# A nanobody against a Legionellaceae DNA-binding protein

A tryptophan near the end of a helix, just ahead of three consecutive glycines, marks this site on a DNA-binding protein from Legionellaceae. Every structure and outcome here is a model's prediction, and no binding was measured.

Target: MTLKNPSRLHLLNEFESAPHSALFNQQTIAAVLSCSTQLLERNRWAGGGVPYLKIGRKVLYRKSDVLNFLQQQKIYYSTSDEGQLQLVENA

Starting nanobody: EVQLVESGGGLVQPGGSLRLSCAASGFTDDDYLEAWFRQAPGKEREGVSGIDSDDGSTYYADSVKGRFTISSDNAKNTVYLQMNSLRPEDTAVYYCARKILRGVVGAGPRGYKYWGKGTLVTVSS

In silico complex, binder last:
């Protein structure tokens, strides 16, 4: 059976259950990153972002590269005036 | 010896037009993305427009859509950027760059391994 418009949850589950070496198309990665495929396209030609592969005419993303990209994003914390704002920088 | 050489920059009044050329030589790969970047004084280099060598897909920054047109002449190994309705904020050094679409490809500017020396575009009255 072929899904016409797989739900975001379906795509997230496929990504979550896959091994780190698995390759995904941009629709799945857009769902994982909560962004548009147009943003992924802009990042490929001009912005920063996840490294990708060209296999024939297909643009594919490796799960491990997506996870590495996410690990390198900064995590921001915010507290009241009574607390301390602690910035955790990812390496 | 691979080389990208830009030409066509110059001084033009607001509302004017220029056509930039990027002549490529020495490249052997058939699948690449060629793009124009620009850098104004005190600003980071930004993508302007790109074209895929295989399917001819074109890409534009939002700030230039409708004013700039990228095209290619494969017989001359040259990519053109037609810049119309120029504004002072378009003033920058324009660079041609090429990304080879083979194997693992870096996103953004890091994936462009070949760069020209740039051509200056000044939009001023």

Numbering is sequential along each chain, with no antibody scheme applied. Each round makes substitutions in the incumbent, the best binder so far, and is judged against it.

## The tryptophan and its surroundings

Q: In round 1, could L33Q/P109E cost the binder some of its grip on the target?

A: Yes, the predicted grip loosens. In CDR1, L33 rests against target W45, while P109 in CDR3 only grazes target A46 and G47. The variant has no reliable placement, so its contacts are unknown and neither substitution can be singled out. The starting design remains the incumbent.

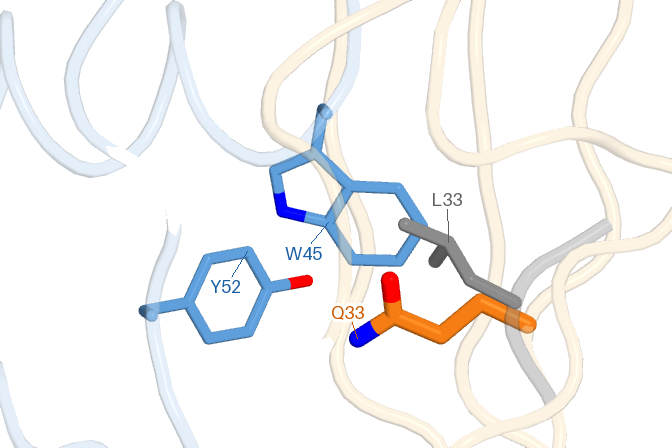
L33Q beside target W45 and Y52, with the old side chain gray, the new one orange and target residues blue. The close-ups each come from a single predicted structure, whose polar contacts are dashed; the discussion ignores those that don't recur across predictions.

Q: In round 2, what does G50P/D55F do to binding?

A: It greatly weakens predicted binding. Both positions are in CDR2, where G50 brushes target W45 and D55 lies against target R57. Proline restricts the backbone, and phenylalanine removes a negative charge beside an arginine. Either could matter, but the model cannot place the variant with confidence, and the pair is dropped.

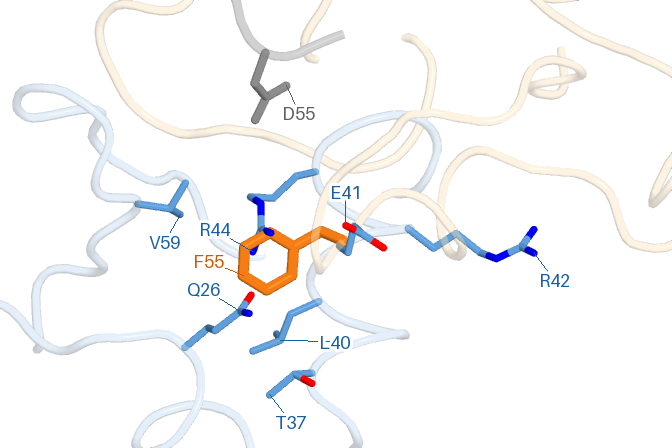
D55F laid onto the earlier design's pose, with target residues including L40, E41, R42 and R44.

## CDR3 and the glycine-rich loop

Q: In round 3, does G103N/G108Y render the binder less effective at binding the target?

A: Yes, it is predicted to be far less effective. G103 skims target Y52, L53 and K54, and G108 hydrogen-bonds backbone to backbone with target N43 and R44. Such a close approach may leave no room for a tyrosine ring, though the variant's pose is too uncertain to show this. Both glycines stay.

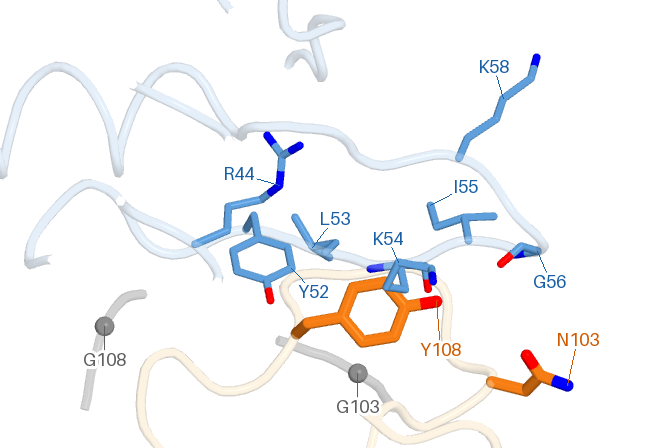
G108Y and G103N laid onto the earlier design's pose, near target R44, Y52, L53 and K54.

Q: In round 4, is G50F/P109N likely to strengthen binding?

A: No, the model expects much weaker binding and finds no dependable pose. G50 only lightly touches target W45, as P109 does target A46 and G47. A light contact need not mean spare room, and phenylalanine may crowd the tryptophan or the binder's own fold. The incumbent stands.

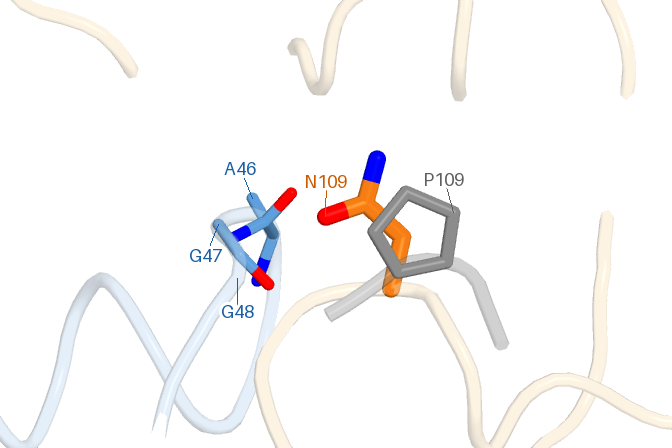
P109N laid onto the earlier design's pose, beside target A46, G47 and G48.

Q: In round 5, what does D55H/A107L do to the binder's affinity for the target?

A: It sharply lowers the computed affinity. D55 gives up its negative charge next to target R57, and leucine replaces A107, which nestles against target G48 and G49. Those glycines present bare backbone, which plausibly suits a small methyl group. The new contacts are unresolved, and neither substitution is kept.

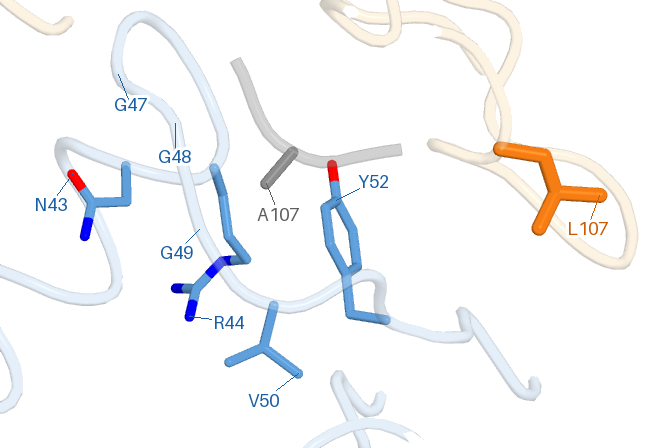
A107L laid onto the earlier design's pose, with target residues including G48, G49, V50 and Y52.

## CDR2 and the flanks of the tryptophan

Q: In round 6, could D52E/Y59I loosen the binder's hold on the target?

A: Yes, the modelled hold loosens. D52 just reaches target K54, and Y59 lies across target E41 and W45. Glutamate keeps the charge on a longer arm, while isoleucine replaces a flat ring with a branched chain. Without a trustworthy pose, the cause remains open. The pair is set aside.

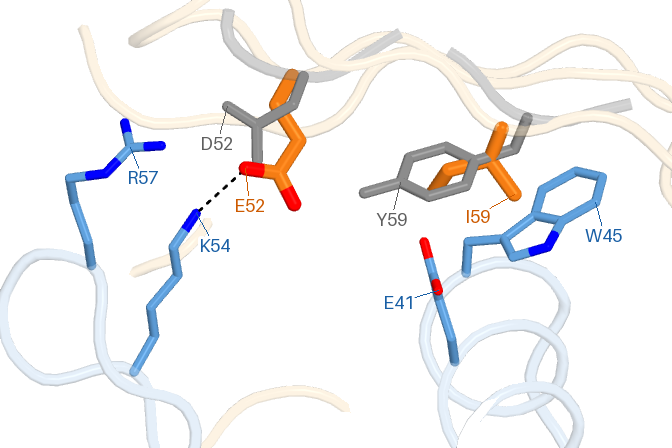
Y59I and D52E with target E41, W45, K54 and R57.

Q: In round 7, what effect does A35G/G108F have on binding?

A: Predicted binding becomes much weaker, and the placement is uncertain. A35 in CDR1 makes only glancing contact with target W45, whereas G108 pairs with the backbone of target N43 and R44. A second aromatic ring at 108 accompanies a large loss, suggesting crowding, although A35G may contribute. The incumbent is unchanged.

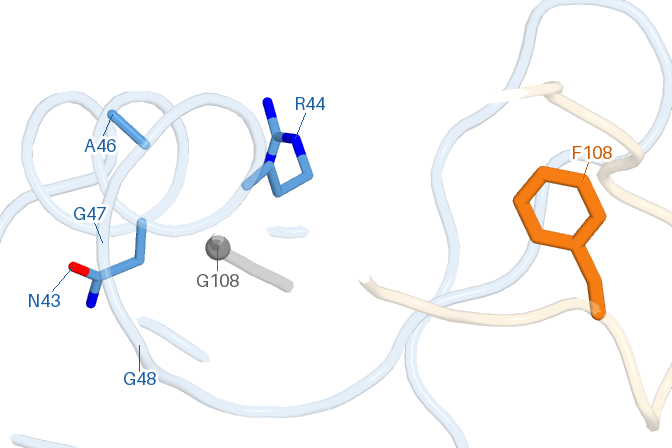
G108F laid onto the earlier design's pose, near target N43, R44 and A46 through G48.

## Along the CDR3 loop

Q: In round 8, does G103E/A107Q make the binder less effective?

A: Yes, far less effective in the prediction. G103 lies lightly along target Y52 through K54, and A107 fits against target G48 and G49. Polar glutamine does not rescue position 107 after greasy leucine, so size may be the issue, but the partner substitution and an unreliable pose leave doubt. Neither is retained.

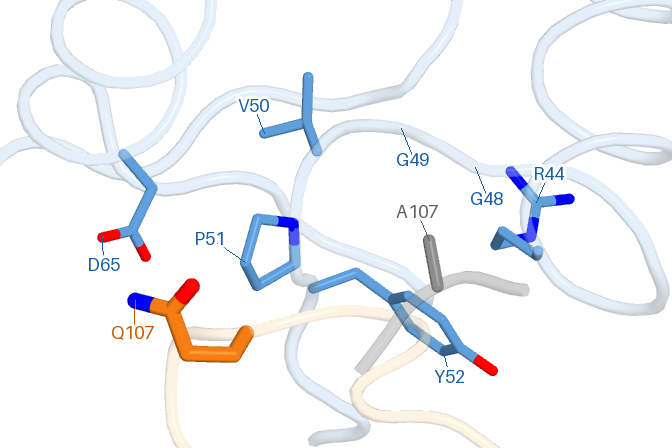
A107Q laid onto the earlier design's pose, with target residues including G48, G49, P51 and Y52.

Q: In round 9, is G106Q/P109E likely to strengthen binding?

A: Yes, the model predicts stronger binding. G106 grazes target R44 and Y52, and Q106 grazes only Y52. Likewise, P109 brushes target A46 and G47, and E109 only A46. These faint contacts do not explain the gain, which might come from a change in loop shape. Both substitutions enter the new incumbent.

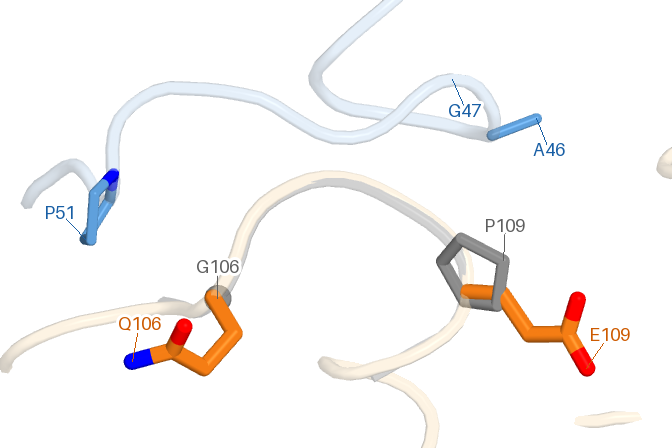
P109E and G106Q near target A46, G47 and P51.

Q: In round 10, what does L33W/E109M do to affinity?

A: It lowers predicted affinity by a wide margin. A bulky indole replaces the leucine lying on target W45, and methionine removes the charge of E109, at the edge of target A46. More hydrophobic surface helps only if it fits, and here no credible pose emerges. L33 and E109 remain.

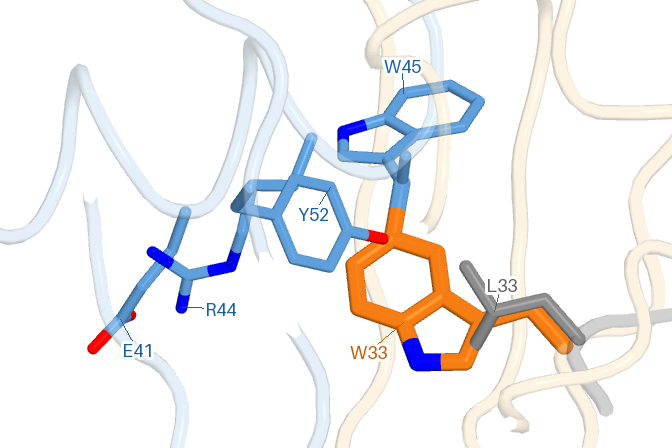
L33W with target E41, R44, W45 and Y52.

Q: In round 11, could R102Y/E109P cost the binder some grip?

A: Yes, the computed grip loosens greatly and the pose becomes uncertain. In CDR3, R102 has no lasting contact with the target, and E109 only skims target A46. Contacts therefore explain little. Restoring proline may undo part of the round 9 gain, or R102 may support the loop. The pair is discarded.

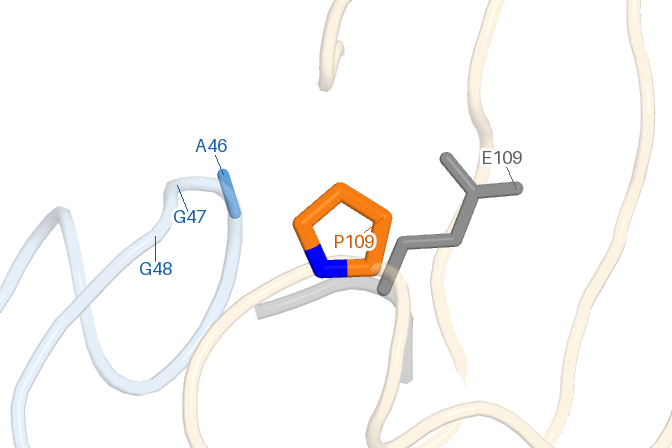
E109P beside target A46, G47 and G48.

## CDR2 and the target's lysine

Q: In round 12, what does G50M/D52W do to binding?

A: It weakens modelled binding severely. In this incumbent, D52 forms a salt bridge with target K54, which tryptophan cannot make. G50, barely in reach of target W45, also gains a long side chain. Every replacement at 50 so far accompanies a large loss, hinting that glycine suits it, though the new pose is unresolved. The incumbent stays.

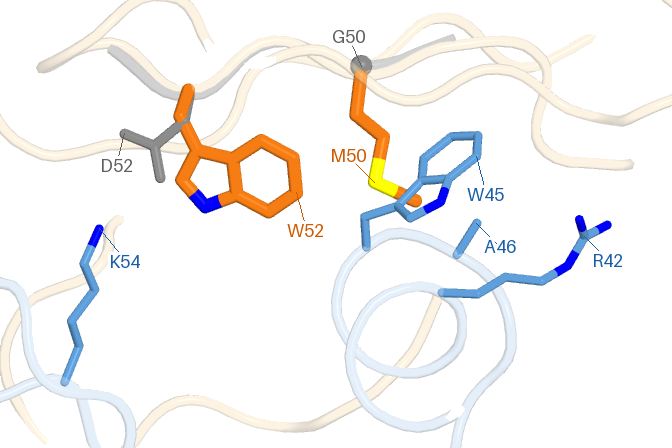
D52W and G50M laid onto the earlier design's pose, with target R42, W45, A46 and K54.

Q: In round 13, does D52P/Y59P render the binder less effective?

A: No, it is predicted to be about equally effective. P52 has no steady target contact, but binder D54 takes over the salt bridge to target K54, which may compensate. P59 loses the tyrosine's contact with target E41 yet still sits on target W45. Neither original side chain appears indispensable. With no clear gain, the incumbent is retained.

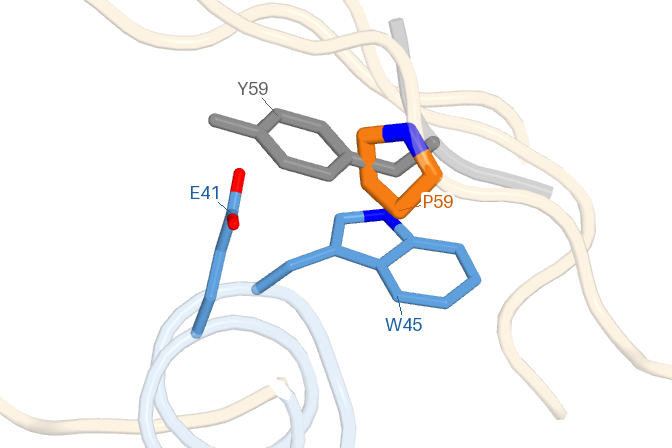
Y59P with target E41 and W45.

## Around the end of the helix

Q: In round 14, is L33S/G108V likely to strengthen binding?

A: No, a large loss is predicted, with no convincing placement. Serine offers target W45 less surface than L33 does. Valine branches right beside the backbone and may disturb the hydrogen bonds from G108 to target N43 and R44. That fits the tyrosine and phenylalanine results, although none tests 108 alone. Both substitutions are dropped.

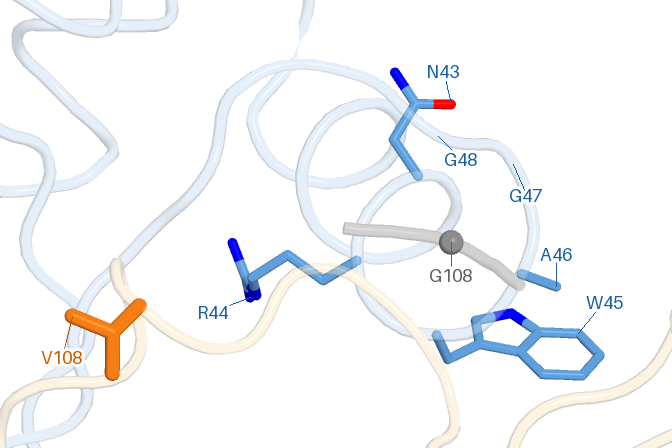
G108V laid onto the earlier design's pose, beside target N43 through G48.

Q: In round 15, what does D54L/K99W do to the binder's affinity?

A: It lowers the expected affinity steeply. D54 in CDR2 lies against target R57 and forms a salt bridge with it, while K99 in CDR3 hydrogen-bonds to the backbone of target R44. Leucine cannot pair charges, and tryptophan lacks lysine's flexible, charged tip. The variant has no settled pose to show which matters more. The incumbent holds.

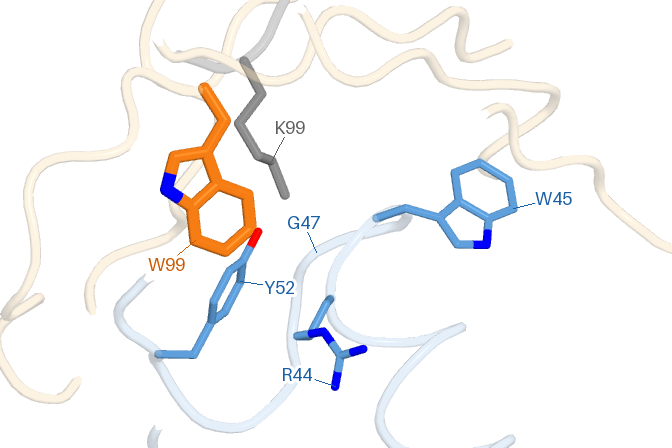
K99W with target R44, W45, G47 and Y52.

Q: In round 16, could L33Q/R110A cost the binder some of its grip?

A: No, the predicted grip tightens. Q33 lies on target W45 as leucine does, and position 110 in CDR3 makes no steady contact as either arginine or alanine. Elsewhere, Y59 gains contact with target A46, Q106 settles on target P51, and K99 adds a hydrogen bond to target Y52. The salt bridge from binder D31 to target K54 disappears, as does the contact of Y59 with target E41.

The interface seems to have shifted, and neither substitution can take sole credit. L33Q also features in the loss of round 1, so its effect may depend on its surroundings. This variant becomes the incumbent.

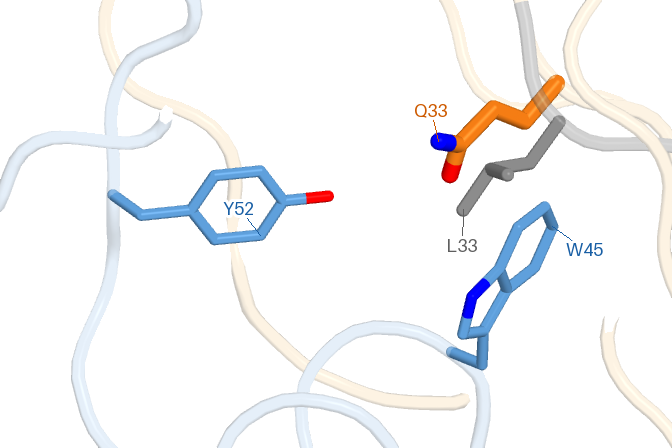
L33Q with target W45 and Y52.

## The whole interface

The best design carries L33Q/G106Q/P109E/R110A. It is predicted to bind far better than the starting nanobody, with moderate confidence in the modelled interface.

Final nanobody: EVQLVESGGGLVQPGGSLRLSCAASGFTDDDYQEAWFRQAPGKEREGVSGIDSDDGSTYYADSVKGRFTISSDNAKNTVYLQMNSLRPEDTAVYYCARKILRGVVQAGEAGYKYWGKGTLVTVSS

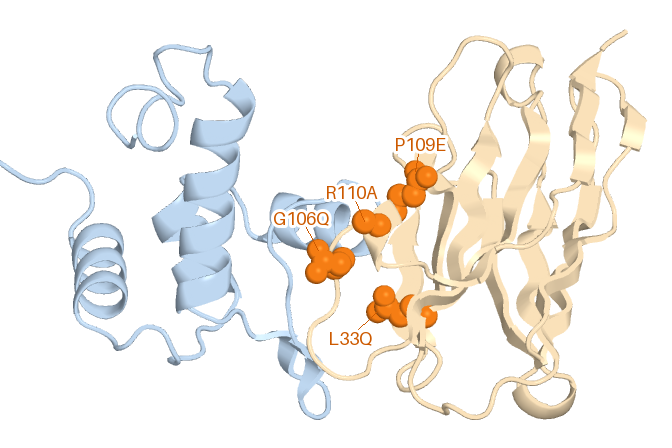
The final complex, with the target pale blue, the binder pale orange and side chains that differ from the start as orange spheres.

The predictions favor a CDR3 that meets the target's backbone closely. Binder G108 hydrogen-bonds with target N43 and R44, V105 pairs with the backbone of target Y52, and Y112 bonds to that of target W45. K99 supplies a flexible donor for the target's R44 backbone and Y52. Compact V104 covers target P51 and L53, Q106 rests on target P51, and small A107 fits against target G48, G49 and Y52.

Target W45 appears to want moderate side chains against its ring: glutamine or leucine at binder 33, and tyrosine at 59, where proline is tolerated alongside D52P. Target K54 and R57 suit CDR2 aspartates, with D52 pairing with the lysine and D55 lying against the arginine. E109 and A110 belong to the favored combination despite little or no contact.

Because every substitution is tested in a pair, the cautions are inferences. The predictions favor keeping glycine at binder 50, 103 and 108 and alanine at 107, avoiding tryptophan at 33, 52 and 99, and preserving the acidic side chains at 54 and 55.